Nanobody design against a Rhodobacterales DUF2442 domain-containing protein

The target was a DUF2442 domain-containing protein from Rhodobacterales, possibly a single domain of it: MNDQDPEIIYSKRTGSYLVDNERVEVLIYKSDTDPQWILEVVNRNGTSIVWDDAFINDDMAWRVFQDTVENEGIRAFLDEDDPRMTVH

The starting nanobody, numbered sequentially along its chain: QVQLQESGGGLVQAGGSLRLSCAASGSVSNADRMDWDRQAPGKQRELVATIYRDGDIKYADSVKGRFTISRDNAKNTVYLQMNSLKPEDTAVYYCNAKFRKNPHRYIYYWGQGTQVTVSS

The two are predicted to dock like this:
Amino acid sequence: MNDQDPEIIYSKRTGSYLVDNERVEVLIYKSDTDPQWILEVVNRNGTSIVWDDAFINDDMAWRVFQDTVENEGIRAFLDEDDPRMTVH
Amino acid sequence: QVQLQESGGGLVQAGGSLRLSCAASGSVSNADRMDWDRQAPGKQRELVATIYRDGDIKYADSVKGRFTISRDNAKNTVYLQMNSLKPEDTAVYYCNAKFRKNPHRYIYYWGQGTQVTVSS
């Protein structure tokens, strides 16, 4: 038995979502040995944007994603050199 | 946009050497760290080597003394020199870069991967 081999648990919120008509993949997950959840968003180029802080539950991570979309839109998830980062 | 492109993979006999390259669009010198990872079929992705912005380097125990990571900032390229290759080094090798996006978030770029096959 290998209890040292953690499994990843995904929130039901994990999935594909549209932000300003552009698809992103939202990953909300934790290891089965760690009570805290990670928020990761993968943009259309496969770039991962990851929050430094972990969350006490998956609903808090989801709320932060929703707030980020509301406040920043798709620009929150673009590559650093995306032209949309420098033009408004 | 930052793009990472690996090259230098191939088929090699056990005991041989390969040098992988990871060419970046933009400046790899701005990354907080650059990693080489690998993934063999049916296995989890494994961190192989890391080079930090300050020049610190770390290796997985399984490759210490055989693999060397290095960086050429003028060419925007990170290298992995792999010596004394073993069949268990067979994997797809990925280059990765971590950048600070803002005080609360970081951005992680992934390469496409290059196949390394070590035959006995």

All structures and binding outcomes here were computed, and none was measured in an experiment.

The first mutant changed histidine 104 to threonine in the nanobody's CDR3 loop, where the histidine shared a backbone-to-backbone hydrogen bond with the target's Asp52. Predicted binding was essentially unchanged, and the starting design remained the incumbent, or best design so far. Thr104 kept the bond, which needs no particular side chain. Elsewhere, the nanobody's Tyr106 came to rest against Asp52, and its Gln1 lost a backbone hydrogen bond to the target's Asp81.

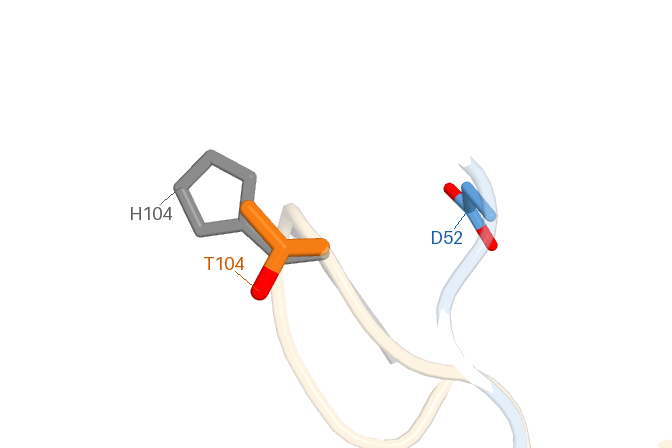
Histidine 104 to threonine beside Asp52, with the old side chain in gray, the new one in orange and the target in blue. Throughout, dashed lines are the polar contacts of just the one model drawn; a bond that most other predictions lack is treated as absent in the text.

Next came tyrosine 108 to lysine, at a CDR3 position whose backbone paired with that of Ser48 in a target strand. The prediction put this mutant about level with the incumbent, which stayed. Lys108 retained the pairing, packed against Ser48 and formed a salt bridge with the target's Glu40, while the nanobody's Tyr109 lost contact with the target's Asp79. The added charge pair brought no evident net benefit.

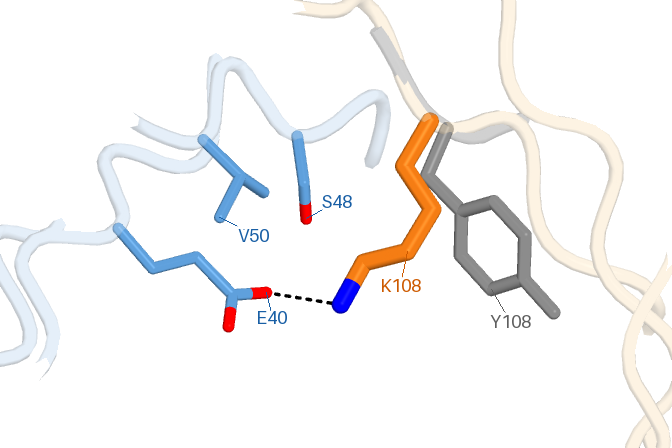
Tyrosine 108 to lysine, with the target's Glu40, Ser48 and Val50.

Changing isoleucine 107 to valine shortened a CDR3 side chain that lay against Glu80 in a target loop. Computed binding went down. The mutant could not be placed reliably on the target, so its contacts were unknown. Valine is one carbon smaller than isoleucine, and that extra reach may have mattered for packing.

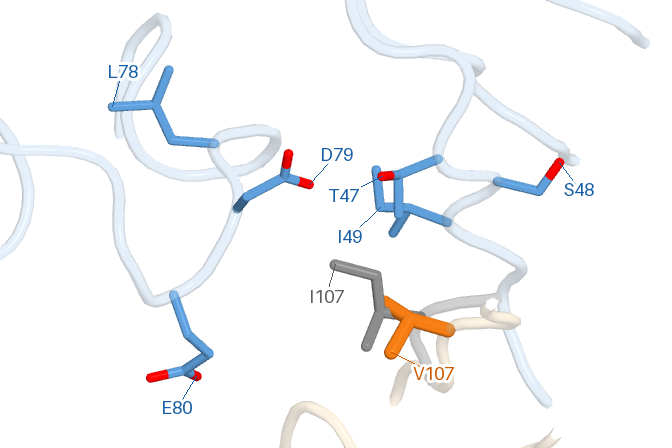
Isoleucine 107 to valine, with target residues including Thr47, Ile49 and Glu80.

The same contact with Glu80 was involved in the substitution of isoleucine 107 to glutamine. This mutant came out far behind in the prediction, with no dependable binding geometry. Glutamine has length but is polar, so together with valine it suggested that the position needed both bulk and hydrophobic character.

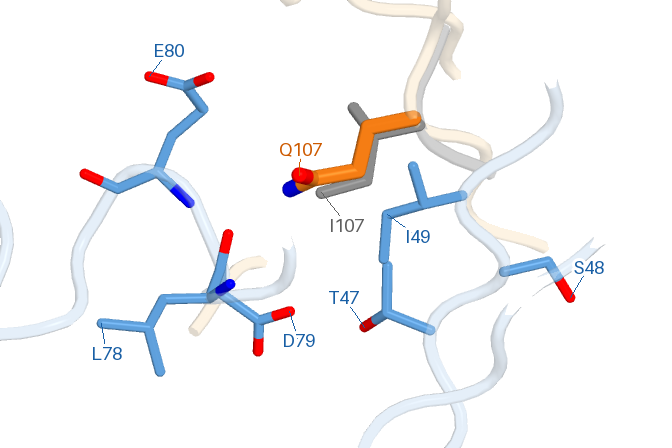
Isoleucine 107 to glutamine, near the target's Thr47, Ile49 and Glu80.

Another mutant took histidine 104 to leucine, at the residue bonded through its backbone to the target's Asp52. Predicted binding was reduced, and the arrangement of the complex became uncertain. Leucine could in principle make the same backbone bond. Since threonine had been tolerated, a polar side chain may have suited this spot beside an acidic residue better than a purely hydrophobic one.

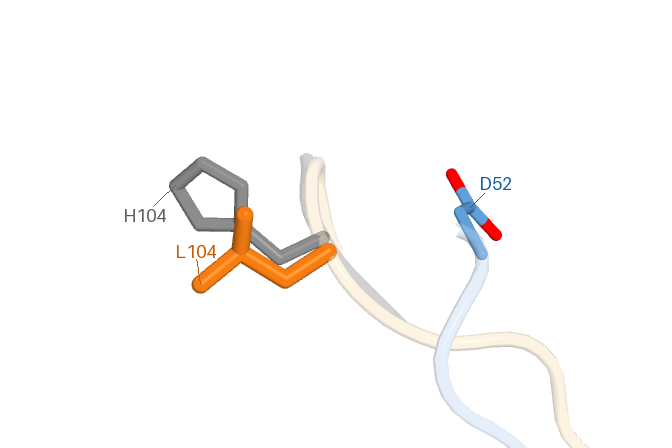
Histidine 104 to leucine, beside the target's Asp52.

The substitution of arginine 105 to phenylalanine replaced a CDR3 residue with two roles: it packed against Ile49 and Trp51 in the target strand and formed a salt bridge with Glu72 in a target helix. Computed binding went down sharply, and no trustworthy model of the complex emerged. An aromatic ring offers a packing surface, but it probably could not stand in for a flexible chain ending in a positive charge.

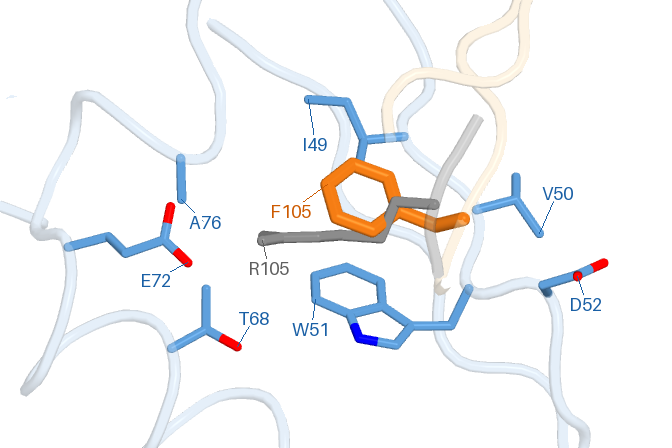
Arginine 105 to phenylalanine, with target residues including Ile49, Trp51 and Glu72.

With arginine 105 to alanine, the side chain that had reached Ile49, Trp51 and Glu72 was cut back to a methyl group. The mutant came out behind in the prediction, and its position on the target was unresolved. Alanine was presumably too small to supply the packing, and it had no charge to offer Glu72.

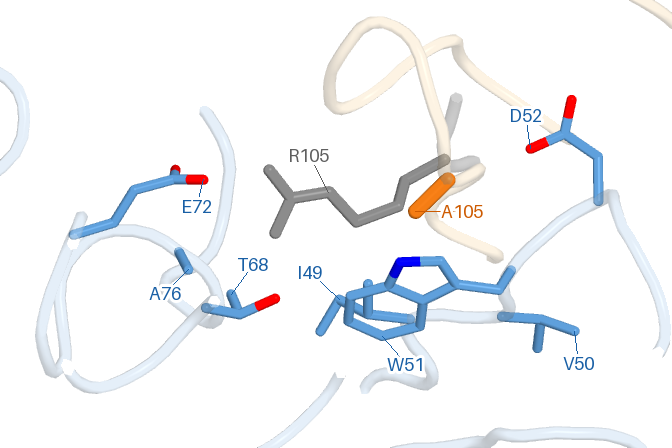
Arginine 105 to alanine, near the target's Ile49, Trp51 and Glu72.

Earlier in CDR3, arginine 100 to proline altered a residue that formed a salt bridge with the target's Asp52. Predicted binding was greatly reduced, leaving no reliable contacts to examine. Proline both removes the charge and restricts the backbone, and either effect could have been responsible.

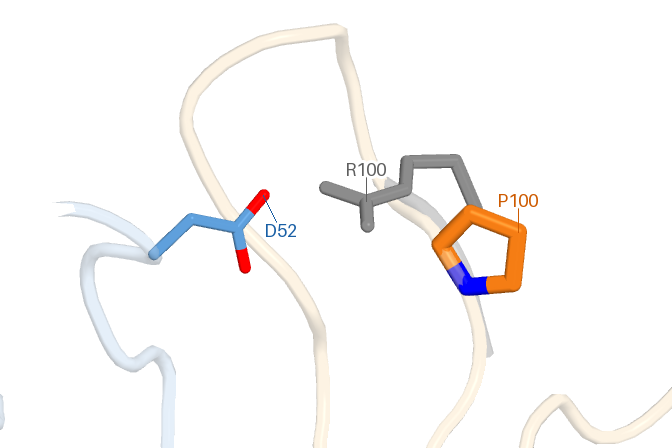
Arginine 100 to proline, beside the target's Asp52.

The neighboring substitution, lysine 101 to leucine, replaced a CDR3 side chain that rested on Ala76 in a target helix. Computed binding fell steeply, and the mutant found no convincing placement. Leucine can also pack against alanine, so that contact alone did not explain the loss. Lysine's length, or its positive charge near an acidic target, may have counted.

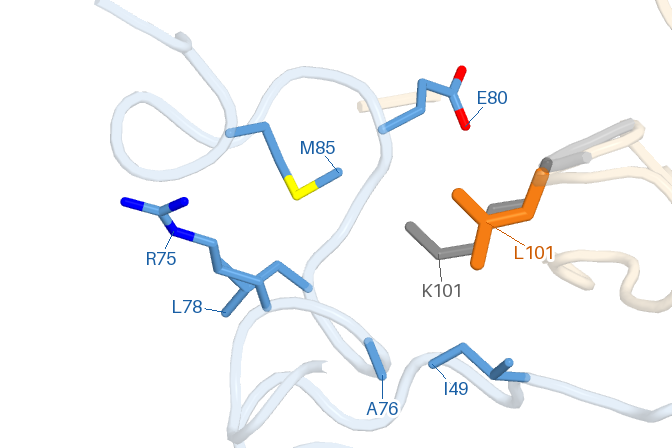
Lysine 101 to leucine, with target residues including Ile49, Ala76 and Glu80.

In the mutant carrying arginine 105 to lysine, a different basic residue took the place of the one touching Ile49, Trp51 and Glu72. It came out far behind in the prediction, without a well-defined complex. Positive charge was evidently not enough. Arginine's longer reach and flat guanidinium group, able to lie against a ring and donate several hydrogen bonds, were the likely difference.

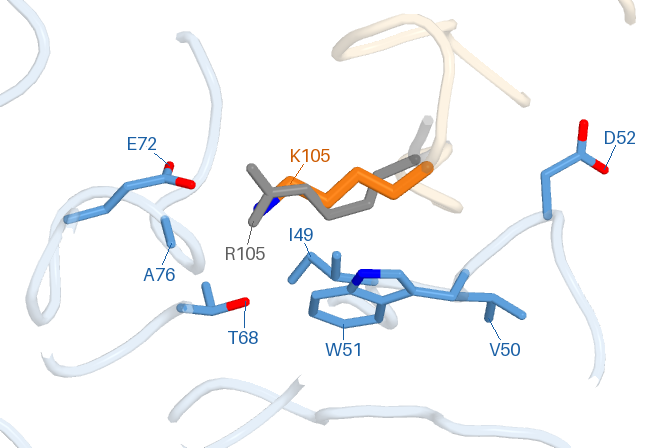
Arginine 105 to lysine, alongside the target's Ile49, Trp51 and Glu72.

Changing arginine 105 to threonine put a short polar residue where the arginine had spanned Ile49, Trp51 and Glu72. Predicted binding was reduced, and the docking was again uncertain. All four replacements fitted the idea that this site needed packing and a salt bridge from the same side chain, though that did not explain why the two small ones cost less.

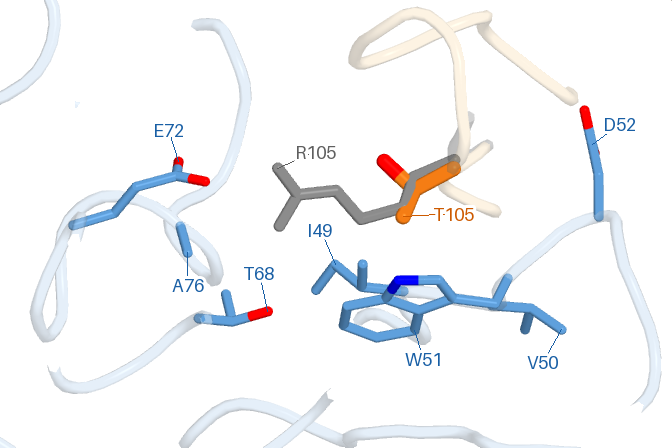
Arginine 105 to threonine, with the target's Ile49, Trp51 and Glu72 among the residues drawn.

One position along CDR3, tyrosine 106 to arginine replaced a residue that packed on the target's Val50 and paired with its backbone. Predicted binding was improved, and this mutant became the incumbent. Arg106 kept the backbone bond and added a salt bridge with Asp52, a plausible source of the gain. Other contacts shifted too. The nanobody's Tyr108 now packed on Val50, its framework Gln44 packed against the target's Ile8 and hydrogen-bonded to that residue's backbone, and its Lys101 left Ala76.

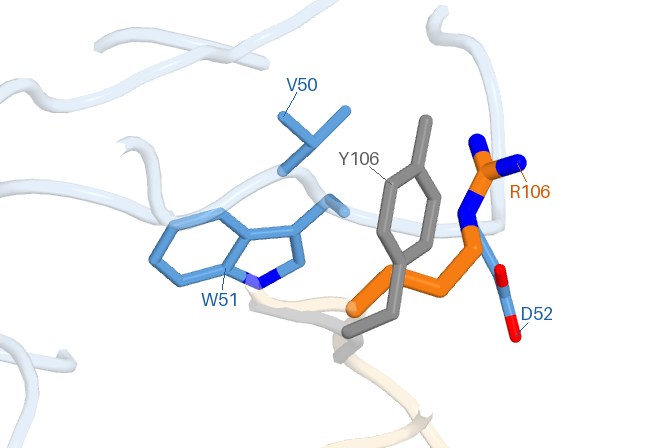
Tyrosine 106 to arginine, with the target's Val50, Trp51 and Asp52.

On the Arg106 background, isoleucine 107 to valine was tried again, with the isoleucine now packed against the target's Thr47 and Ile49. Computed binding went down by a large margin. Val107 only grazed Thr47, Ser48 and Ile49, and the nanobody's Gln44 lost its hydrogen bond to the target's Ile8. This supported the earlier inference that valine was too short to fill the site.

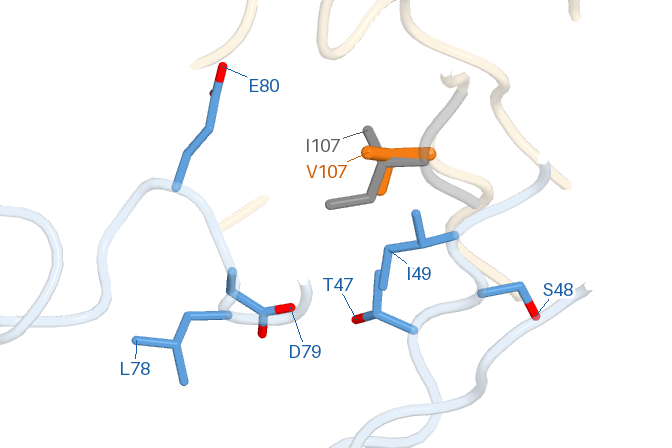
Isoleucine 107 to valine in the Arg106 design, near the target's Thr47, Ser48 and Ile49.

In CDR1, arginine 33 to serine changed a residue that had no consistent contact with the target. The mutant came out far ahead in the prediction and took over as the incumbent, carrying both Ser33 and Arg106. Ser33 made no lasting contact either. The only new feature brought the nanobody's Asp61 near the target's Asp5, a like-charge pairing that would not normally help. The contacts therefore did not explain the gain, although an indirect effect on the shape of the nanobody's loops was possible.

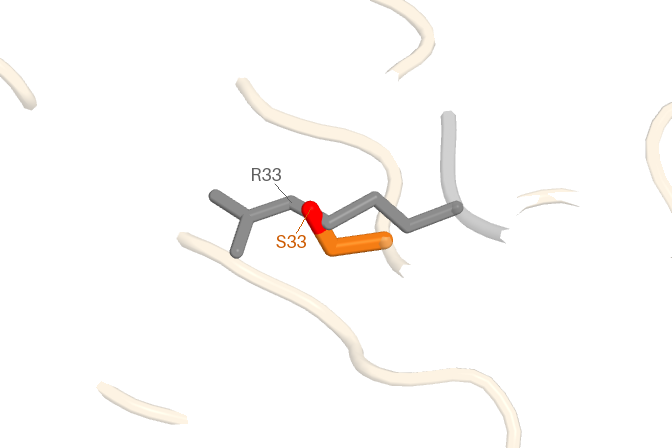
Arginine 33 to serine, with no target residue close enough to be drawn.

The substitution of tyrosine 108 to lysine was then repeated on this incumbent, in which the tyrosine paired with the backbone of the target's Ser48 and packed on Ser48 and Val50. This time predicted binding was reduced. Lys108 kept those contacts and again bridged to Glu40, and Asp61 moved away from the target's Asp5, so the contacts showed no obvious penalty. The ring may have covered Val50 better than lysine could, a contact it had lacked when the same substitution was neutral.

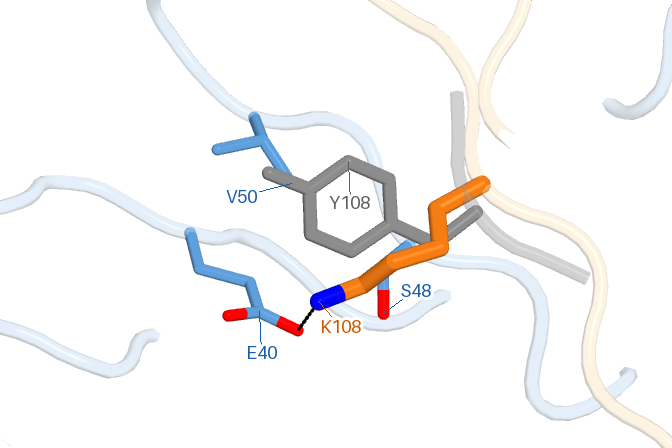
Tyrosine 108 to lysine in the Ser33 and Arg106 design, with the target's Glu40, Ser48 and Val50.

Another mutant changed arginine 106 to asparagine. In the incumbent, the arginine's one consistent contact was now its backbone bond with the target's Val50. Computed binding dropped markedly. Asn106 preserved that bond and hydrogen-bonded to Asp52, while the nanobody's Gln44 switched its hydrogen bond from the target's Ile8 to Pro6, and its Glu46 and Asp61 moved away from the target's Asp5. As arginine outperformed both tyrosine and asparagine, a long, positive side chain probably suited this acidic neighborhood even without a persistent salt bridge.

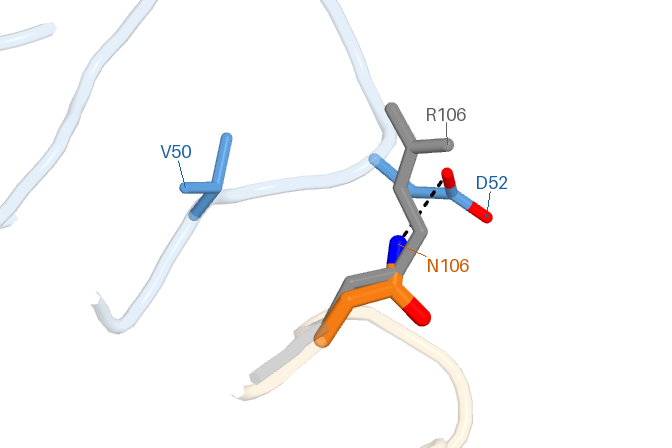
Arginine 106 to asparagine, with the target's Val50 and Asp52.

At the end of CDR3, tyrosine 109 to glutamate replaced a ring that packed on the target's Thr47. The mutant came out far behind in the prediction. Glu109 still touched Thr47 and even hydrogen-bonded to it, but it placed a negative charge near the target's Asp79. The nanobody's Ile107 lost its packing on Thr47, its Gln1 lost contact with Asp81, and its Asp61 drew away from Asp5. Repulsion from the acidic loop and the missing ring were both likely contributors.

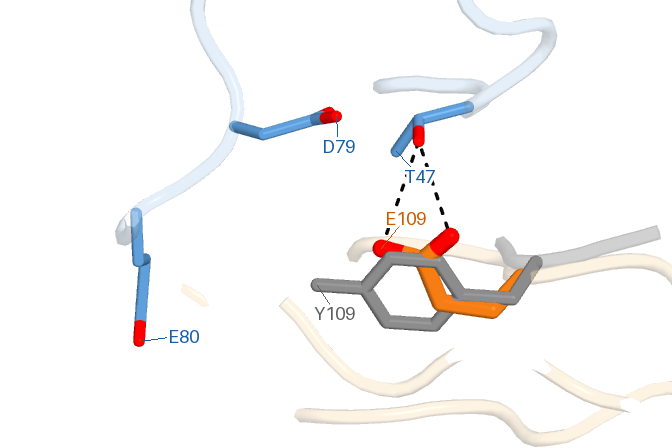
Tyrosine 109 to glutamate, with the target's Thr47, Asp79 and Glu80.

The best design overall combined tyrosine 106 to arginine with arginine 33 to serine. Its predicted binding was far better than that of the starting nanobody, and its interface was modelled with moderate confidence.

Its sequence was: QVQLQESGGGLVQAGGSLRLSCAASGSVSNADSMDWDRQAPGKQRELVATIYRDGDIKYADSVKGRFTISRDNAKNTVYLQMNSLKPEDTAVYYCNAKFRKNPHRRIYYWGQGTQVTVSS

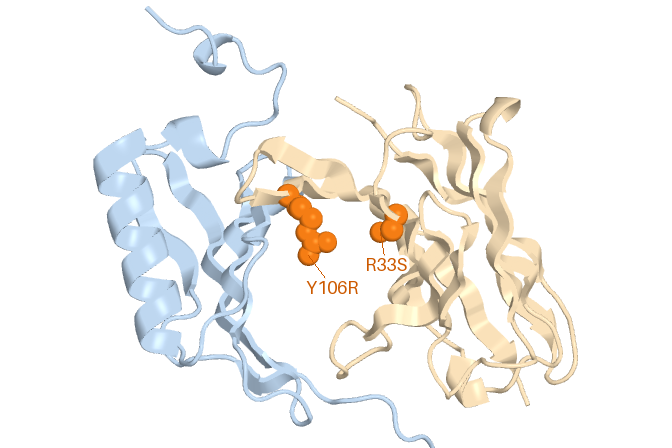
The whole final complex, with the target in pale blue, the nanobody in pale orange and the side chains that differ from the start as orange spheres.

Overall, the predictions favored a CDR3 lying along the target strand, with the backbones of nanobody residues 104, 106 and 108 hydrogen-bonded to Asp52, Val50 and Ser48, respectively. They favored arginine at 100 to pair with Asp52, arginine specifically at 105 to join Ile49, Trp51 and Glu72, and arginine at 106, near Asp52. Lysine was preferred over leucine at 101, and histidine or threonine over leucine at 104. Packing on the strand was best served by isoleucine at 107, against Thr47 and Ile49, and by tyrosines at 108 and 109, against Val50 and Thr47. Away from the target, serine was preferred over arginine at 33. The framework added contacts that no substitution tested, including Gln44 with the target's Ile8, Ser62 with its Asp5 and Trp110 with its Ser48.

The predictions argued against removing the positive residues of CDR3, putting proline at 100, making position 107 smaller or polar, or placing an acid at 109 beside the target's Asp79. They also did not reward every new polar contact: a salt bridge from position 108 and side-chain hydrogen bonds from 106 and 109 all appeared in mutants whose computed binding was unchanged or reduced.